User: One phenylalanine on a strand of this target is surrounded by side chains from my 89-residue minibinder. The target is the shikimate dehydrogenase substrate binding N-terminal domain-containing protein from an Omnitrophica bacterium. How do the two fit together?

Target: MKHSSSPQTYGLIGYPVKHSFSKAMHNAAFERLGINARYELFEVKPEKLEDFLLKDIEVKDITGKPYRTSDILGFNITIPHKVRAREIIEKNFSKNLAPIDVGSHVRISGAVNTVKKMGDGVGYINTDAKGFLSALKEDLGLEPKDIKDKNMLIFGCGGAGRSVVDSFVDDDGTVRAVVAGLAGRGGLGKIYIYEPNKAAIDSAKEQFFKFSYLGEQVKFI

Starting binder: MRLRFIRSEEELEEVLEEALRERLLLSGDDDPDDSDDVDEEVRRLARDALSALREVMRDGDDVFVVIPVDDVFIVADASSSSSFRIRRR

Predicted complex (target, then binder):
């Protein structure tokens, strides 16, 4: 396999993203690992999201440099696009013969934060749930057993907040045996969500209440 | 990943205000630097969020608090009066 002399382009899409440290972080990782790639920030307004995902158009990074969306082979997604991007991708790519990675932690959360173009298909995943669990263990020394029997209060039910809930569900979307077997018997107690935006509440309820255990564990306040 | 210890409700309120300000700026306000209405809304929402926490804590249960902000999770264990900041990947 031979590298192109041009770096592969990756990026973050959101609105706004000018203050994100993701560019510096990913580019430092690429340099440290010797990966010939660059990571850029793209402010994509909500009304432009569908075109970004589905069409080959010109977009500019936050410095004004132009790119073709066909040349952005993978990207992360942040606020406000995680839920709508999942909807657009599922509507337009899951009906084709191209392989699609309907990854763990997308089905429960209803949100996506990572997209990769894969030949004639698209792969997606939500890494926030695994990231949350890894950070609990690595930075705080906490595992599920250490928060057993505690109630949880989450501020917000956008993609990130839903991913915290998703952290306690198996990767394939089934409720983890620890959570399901311990509900009411010393598992994670009740999950409370404070969210001032009613549309966000309605969206999260629609997603979570498809799963009977979440309907009993989650209370919006 | 960063660790941040939050030792008081006053400090938690400040973190909530910072997190909520970022969320309100995502609502499409064209000039957040000039909006006193954004500052007042942020303070009101932070007080509401703290009130919600107090209601949950009155049940006598330990409460694990999570505040997602951009690519960071801020975490507090209200039973221990400790808080930590955790970056998500």
């Amino acid at each position: 396999m031979k590298h192109s002399s041009s770096p592969q382009t990756y990026g973050l899409i959101g609105y706004p993203v000018k203050h994100s440290f993701s560019k510096a972080m990913h580019n430092a990782a690429f340099e440290r690992l010797g990966i010939n790639a660059r990571y850029e920030l793209f402010e994509v307004k909500p009304e432009k999201l569908e075109d970004f995902l589905l069409k080959d158009i010109e977009v500019k990074d936050i410095t004004g440099k132009p790119y073709r969306t066909s040349d952005i082979l993978g990207f992360n997604i942040t606020i406000p696009h995680k839920v709508r991007a999942r909807e657009i991708i599922e509507k337009n790519f899951s009906k084709n013969l191209a392989p699609i990675d309907v990854g763990s932690h997308v089905r429960i959360s209803g949100a996506v934060n990572t997209v990769k173009k894969m030949g004639d298909g698209v792969g997606y995943i939500n890494t926030d749930a695994k990231g949350f669990l890894s950070a609990l263990k690595e930075d705080l020394g906490l595992e599920p057993k250490d928060i057993k029997d505690k109630n949880m209060l989450i501020f917000g039910c956008g993609g990130a907040g839903r991913s915290v809930v998703d952290s306690f569900v198996d990767d394939d979307g089934t409720v983890r045996a620890v959570v399901a077997g311990l509900a009411g018997r010393g598992g994670l107690g009740k999950i409370y969500i404070y969210e001032p935006n009613k549309a966000a509440i309605d969206s999260a309820k629609e997603q979570f209440f498809k799963f009977s255990y979440l309907g009993e564990q989650v209370k919006f306040i | 990943m960063r660790l941040r210890f939050i030792r008081s409700e006053e400090e938690l309120e400040e973190v909530l205000e910072e997190a909520l300000r970022e969320r309100l700026l995502l609502s499409g306000d064209d000039d957040p630097d000039d909006s006193d209405d954004v500052d007042e809304e942020v303070r009101r929402l932070a007080r509401d969020a703290l009130s919600a926490l107090r209601e949950v804590m009155r049940d006598g249960d330990d409460v694990f608090v999570v505040i997602p902000v951009d690519d960071v999770f801020i975490v507090a264990d209200a039973s221990s009066s400790s808080s930590f900041r955790i970056r998500r990947r």

Model: That residue is target F155, and binder L16, A49, V65 and I67 gather around it. The binder's second strand pairs with the target's backbone at N151, L153 and F155, while binder F64, V66 and F73 meet neighbouring hydrophobic surfaces. However plausible, all the structures and binding effects here are computed rather than measured. Each variant is compared with its parent, the best binder up to that point.

User: Do M to A at position 1, F to D at position 64 and R to K at position 88 make a better or a worse binder?

Model: A far worse one, by prediction. Binder F64, on the second strand, rests against target L136, L142 and I147, whereas binder M1 only grazes the target and R88 has no lasting contact. A carboxylate among those hydrocarbon side chains is the likeliest problem, but the variant cannot be placed reliably on the target, so its contacts are unknown.

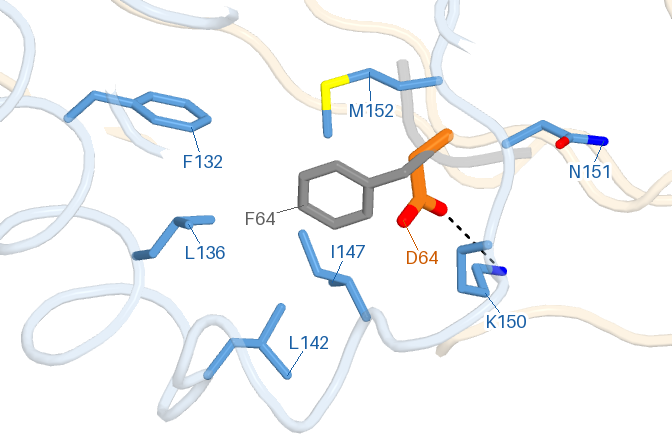
F to D at binder position 64, with the old side chain gray, the new one orange, and target residues including L136, L142 and I147 blue. Throughout, dashed lines are the polar contacts of just the one model drawn; only those that persist from model to model count as bonds in the text.

User: How do D to R at position 62 and R to N at position 85 change binding?

Model: They erode predicted binding. In a binder loop, D62 forms a salt bridge with target K150. Arginine keeps the backbone hydrogen bond to target N151 but loses that bridge, and its positive charge may be unwelcome near the lysine. Binder position 85 makes no stable contact either way. Other binder arginines pick up contacts, apparently without compensating.

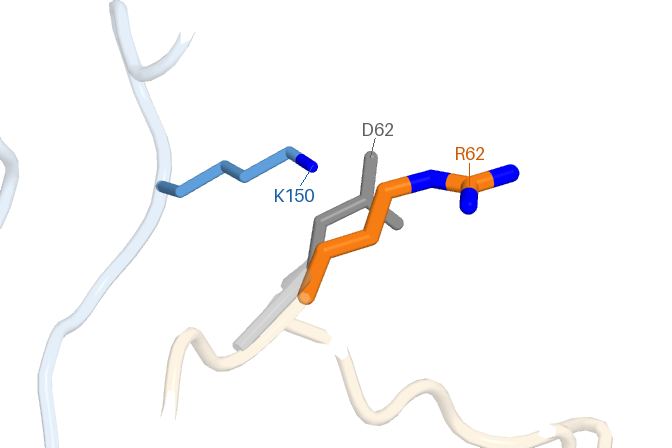
D to R at binder position 62, with target K150.

User: If we make M to E at position 1, L to Y at position 26 and I to M at position 86, do we lose affinity?

Model: Yes, predicted affinity falls. Binder E1 brings a negative charge near target D139, and the bridge from binder D62 to target K150 disappears. On the binder's first helix, Y26 touches target P16 and I79 as leucine does, while position 86 stays out of the interface. Repulsion may contribute, though no substitution is tested alone.

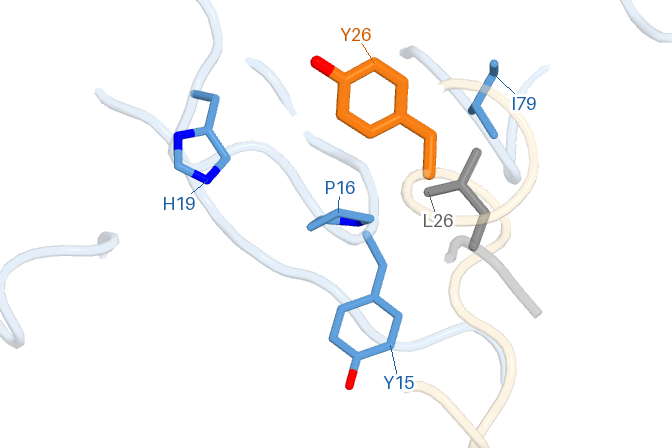
L to Y at binder position 26, with target Y15, P16 and I79.

User: Do A to H at position 19 and L to Y at position 20 reduce the binder's hold?

Model: No, the modelled hold becomes firmer. Neither of these first-helix positions steadily contacts the target in the parent. Now binder Y20 lies against target P196, and binder H19 brushes target F155. Aromatic rings sit well on proline, which may explain the gain, but the credit belongs to the pair. Both carry forward into the new parent.

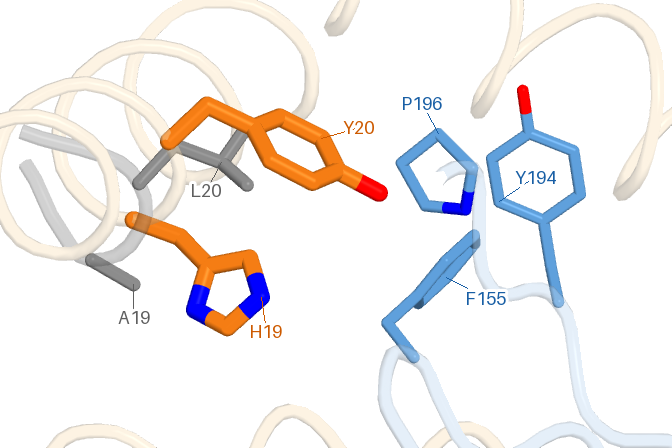
L to Y at binder position 20 and A to H at position 19, with target F155, Y194 and P196.

User: With L to K at position 3, R to L at position 23 and D to L at position 62, is the binder stronger or weaker?

Model: Neither; it is predicted to be comparable, and the parent stays. Binder position 3 trades contact with target L140 for a glancing one with D139, and binder positions 23 and 62 lose their salt bridges to target E195 and K150. However, binder L62 now meets target N151 and M152, and the nearby backbone pairing rearranges, perhaps offsetting those losses.

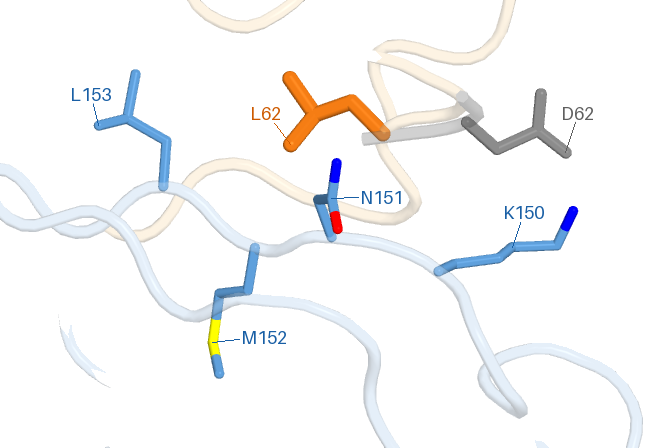
D to L at binder position 62, with target K150, N151 and M152.

User: What is the expected effect of L to V at position 26, D to R at position 59 and F to Y at position 73?

Model: They are expected to enhance binding. On the binder's third strand, Y73 retains the ring's contacts with target F132, A160 and V164 and adds a hydrogen bond to the A160 backbone. Binder position 26 shifts from target P16 and I79 to Y15 and P80. Either could help. Binder R59 looks less favorable, exchanging a faint contact with target Y192 for a place near the like charge of K219. All three substitutions enter the parent.

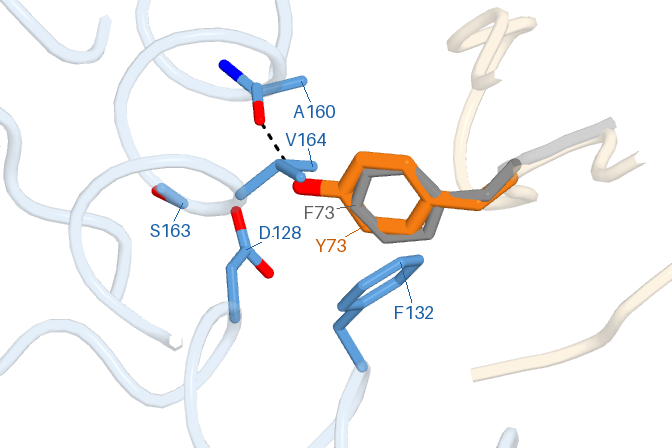
F to Y at binder position 73, with target F132, A160 and V164.

User: Is the binder better or worse with L to F at position 16 and E to D at position 22?

Model: Worse, in the prediction. Binder position 16 contacts target F155 with either side chain. The shorter binder D22 no longer reaches target I79, and binder R23 loses its salt bridge to target E195. The bulkier ring may nudge the first helix out of place, but the contacts do not settle the cause.

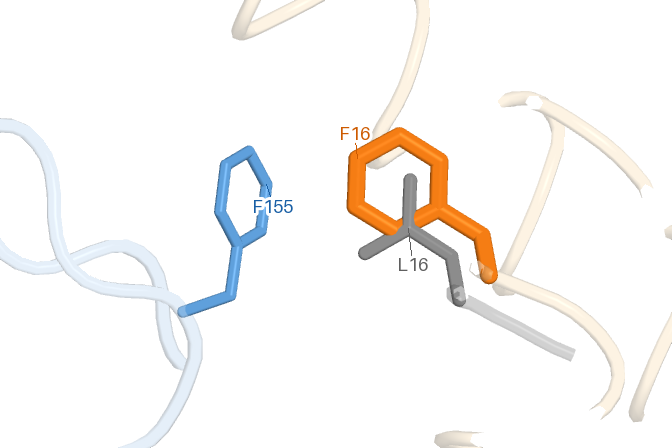
L to F at binder position 16, with target F155.

User: What happens to binding with D to Y at position 48, V to H at position 63 and R to H at position 89?

Model: Predicted binding erodes sharply. Binder V63, in the pairing strand, sits on target L153, whereas histidine contacts target N151 and Y192. Binder H89 touches target D139 but lacks arginine's salt bridge to E138. Binder position 48 only skims target Y194 in both. Losing a strand-favoring hydrophobic residue and losing a charge pair could each matter.

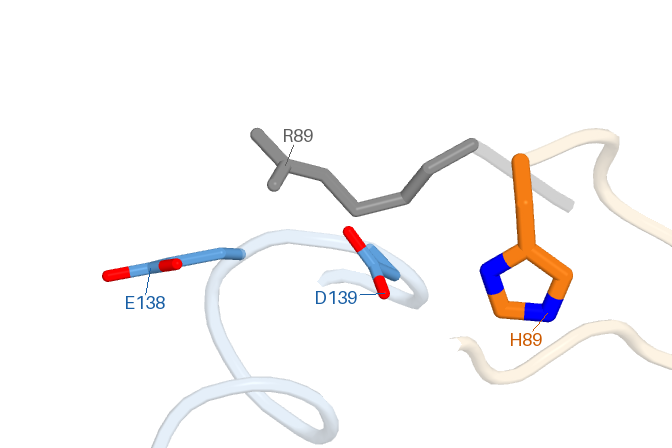
R to H at binder position 89, with target E138 and D139.

User: Do we lose affinity with E to W at position 22 and G to Y at position 60?

Model: No, computed affinity stays about the same. Binder W22 keeps the contact with target I79 and adds P16. Binder Y60, at a loop position previously out of contact, reaches target N151 and hydrogen bonds to Y192. The added contacts bring no clear benefit, possibly because the loop pays for losing glycine's flexibility. Neither substitution is kept.

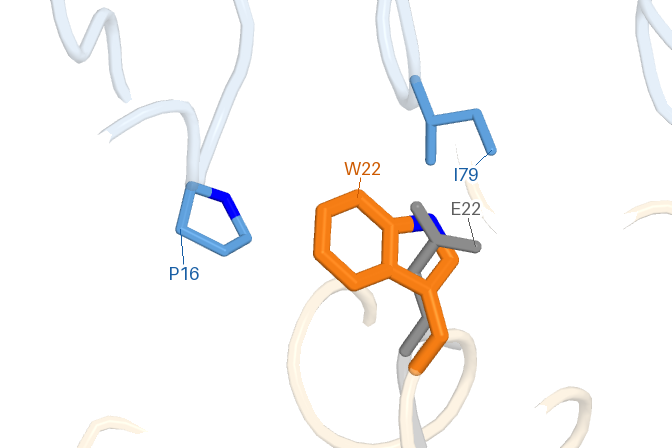
E to W at binder position 22, with target P16 and I79.

User: Do L to T at position 45 and V to G at position 66 loosen the hold?

Model: Yes, the predicted hold is reduced. Binder G66 preserves the backbone bonds to target L153 and F155, but valine's contacts with target F132, M152 and V164 vanish. Glycine probably leaves a gap and makes the strand floppier. Binder T45 still touches target P196, though threonine may suit the second helix less well than leucine.

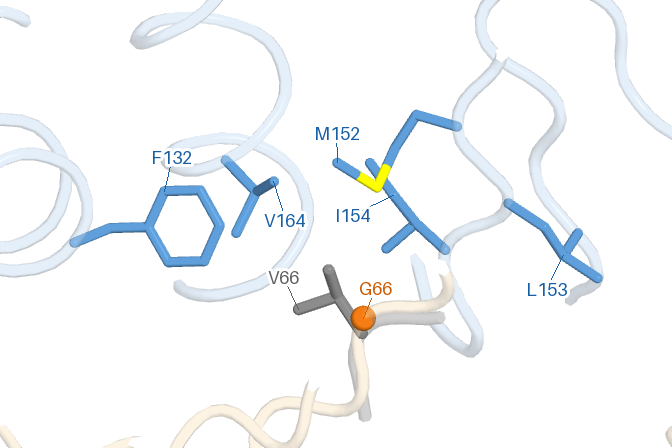
V to G at binder position 66, with target F132, M152 and V164.

User: Would you call the binder stronger or weaker with L to E at position 45, A to F at position 52 and V to E at position 65?

Model: Much weaker, as modelled. Binder F52 extends alanine's contact with target Y194 to L153 and I221, but its helix neighbours L53 and V56 lose their contacts, suggesting crowding. Binder E45 retains little of leucine's contact with target P196. Binder E65 puts a charge against target L153 and F155, where valine offers F155 a nonpolar partner. Burying that charge is probably costly.

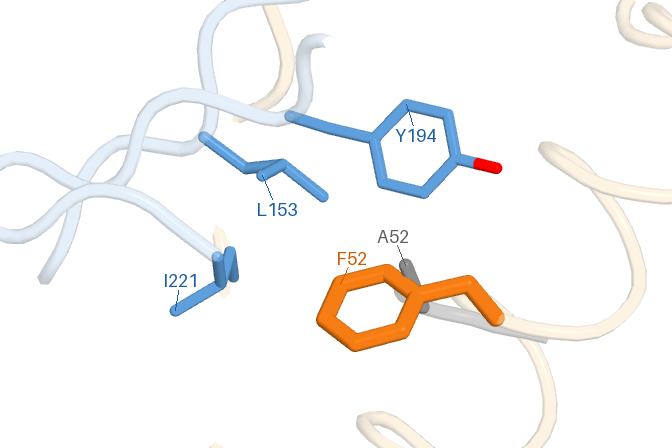
A to F at binder position 52, with target L153, Y194 and I221.

User: What should I expect from M to W at position 1, L to V at position 53 and D to T at position 70?

Model: They are expected to diminish binding greatly. Binder W1 keeps methionine's contacts with target G131 and F132, adding V164 and a hydrogen bond to D128. Binder V53 touches target F155 as well as L153, and binder position 70 remains marginal. These gains do not explain the result, although binder F64 losing touch with target L136 hints at a disturbed fit.

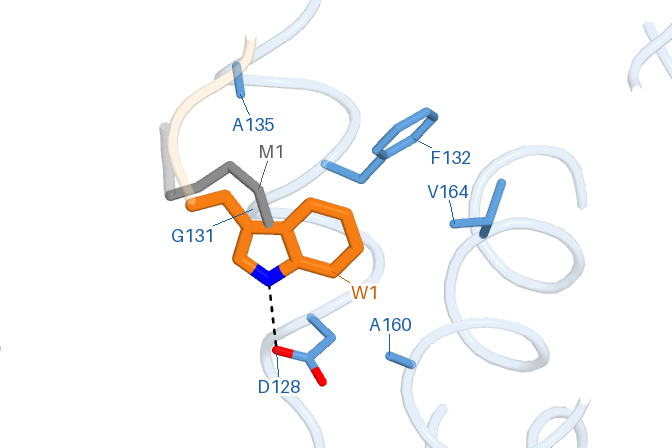
M to W at binder position 1, with target D128, G131, F132 and V164.

User: Do E to Q at position 22 and R to E at position 87 give a better or a worse binder?

Model: A better binder, by prediction, and it becomes the parent. Binder position 22 gives up target I79, and binder position 87 gives up a faint contact with target D139. Elsewhere, binder H19 settles onto target F155 and binder V75 onto target L140, while the binder's D62 salt bridge and Y73 hydrogen bond are lost. Neither new side chain steadily touches the target, so the contacts offer no direct explanation.

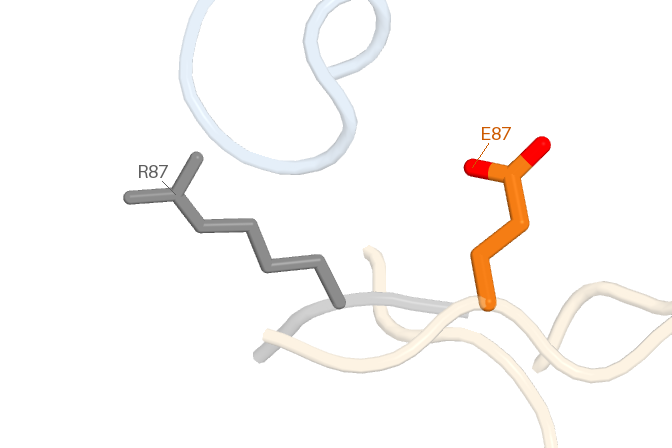
R to E at binder position 87, with the old binder laid onto the new pose and no target residue close enough to draw.

User: How does binding respond to M to L at position 1, A to P at position 49 and D to N at position 70?

Model: It drops steeply in the prediction. Binder P49 retains alanine's contacts with target F155 and Y194, but proline cannot donate a backbone hydrogen bond and may strain the second helix. Binder L1 keeps target G131 and F132 while losing D128, and binder N70 gains a backbone hydrogen bond with target T78. The contacts of binder H19 with target F155 and binder V75 with target L140 also go. Proline is a reasonable suspect, though unproven.

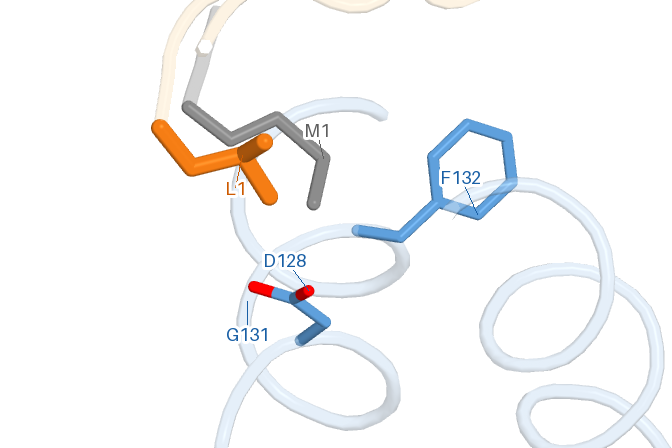
M to L at binder position 1, with target D128, G131 and F132.

User: If we make V to Y at position 26 and Y to K at position 73, does affinity fall?

Model: Yes, computed affinity falls. Binder K73 only grazes target F132 and A160, where tyrosine covers both along with V164. A flexible, charged chain is probably a poor replacement on this nonpolar patch. Binder Y26 keeps target Y15 and swaps P80 for P16 and I79, and it may share the blame. The parent stays.

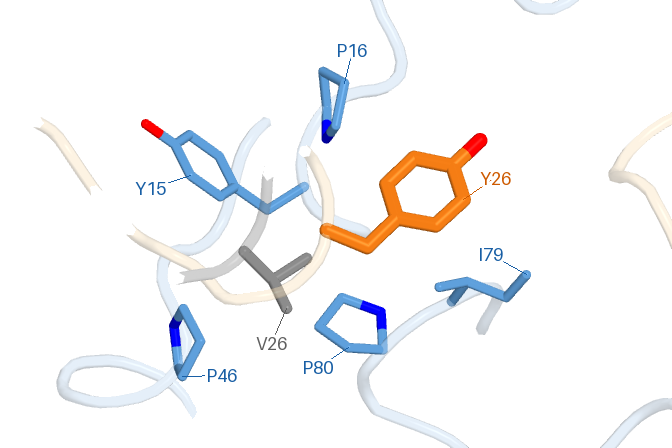
V to Y at binder position 26, with target Y15, P16, I79 and P80.

User: Which design comes out best overall?

Model: The one with A to H at position 19, L to Y at position 20, E to Q at position 22, L to V at position 26, D to R at position 59, F to Y at position 73 and R to E at position 87. It is predicted to be far better than the start, with a confidently modelled interface.

Final binder: MRLRFIRSEEELEEVLEEHYRQRLLVSGDDDPDDSDDVDEEVRRLARDALSALREVMRRGDDVFVVIPVDDVYIVADASSSSSFRIERR

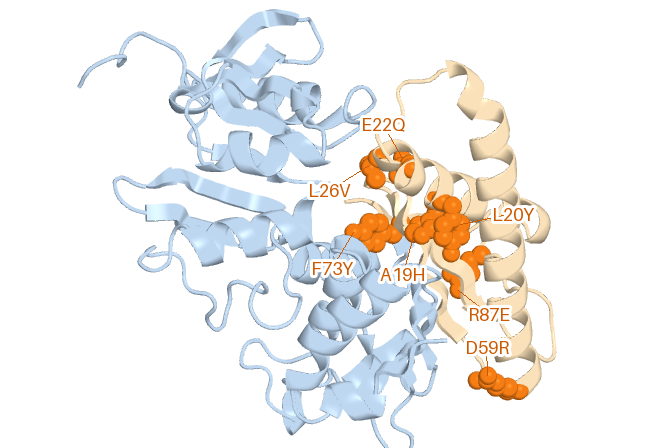
The whole final complex, with the target pale blue, the binder pale orange and side chains that differ from the start as orange spheres.

User: What does this target want from a binder?

Model: The predictions favor a binder strand paired with target N151, L153 and F155 and lined with hydrophobic side chains: valines at binder positions 63, 65 and 66, and phenylalanine at 64 facing target L136, L142 and I147. Around target F155, they favor modestly sized nonpolar residues such as binder L16, A49 and I67, with H19 alongside. They also favor aromatic rings at binder position 73, against target F132, A160 and V164, and at binder position 20, against target P196. Valine at binder position 26 appears in an improved variant, while tyrosine there appears only in poorer ones.

The predictions argue against charges on the hydrophobic patches, glycine in the pairing strand, proline in the second helix and extra bulk added merely to make more contacts. Individual salt bridges at the edge look dispensable. Because every variant combines substitutions, each of these preferences remains an inference.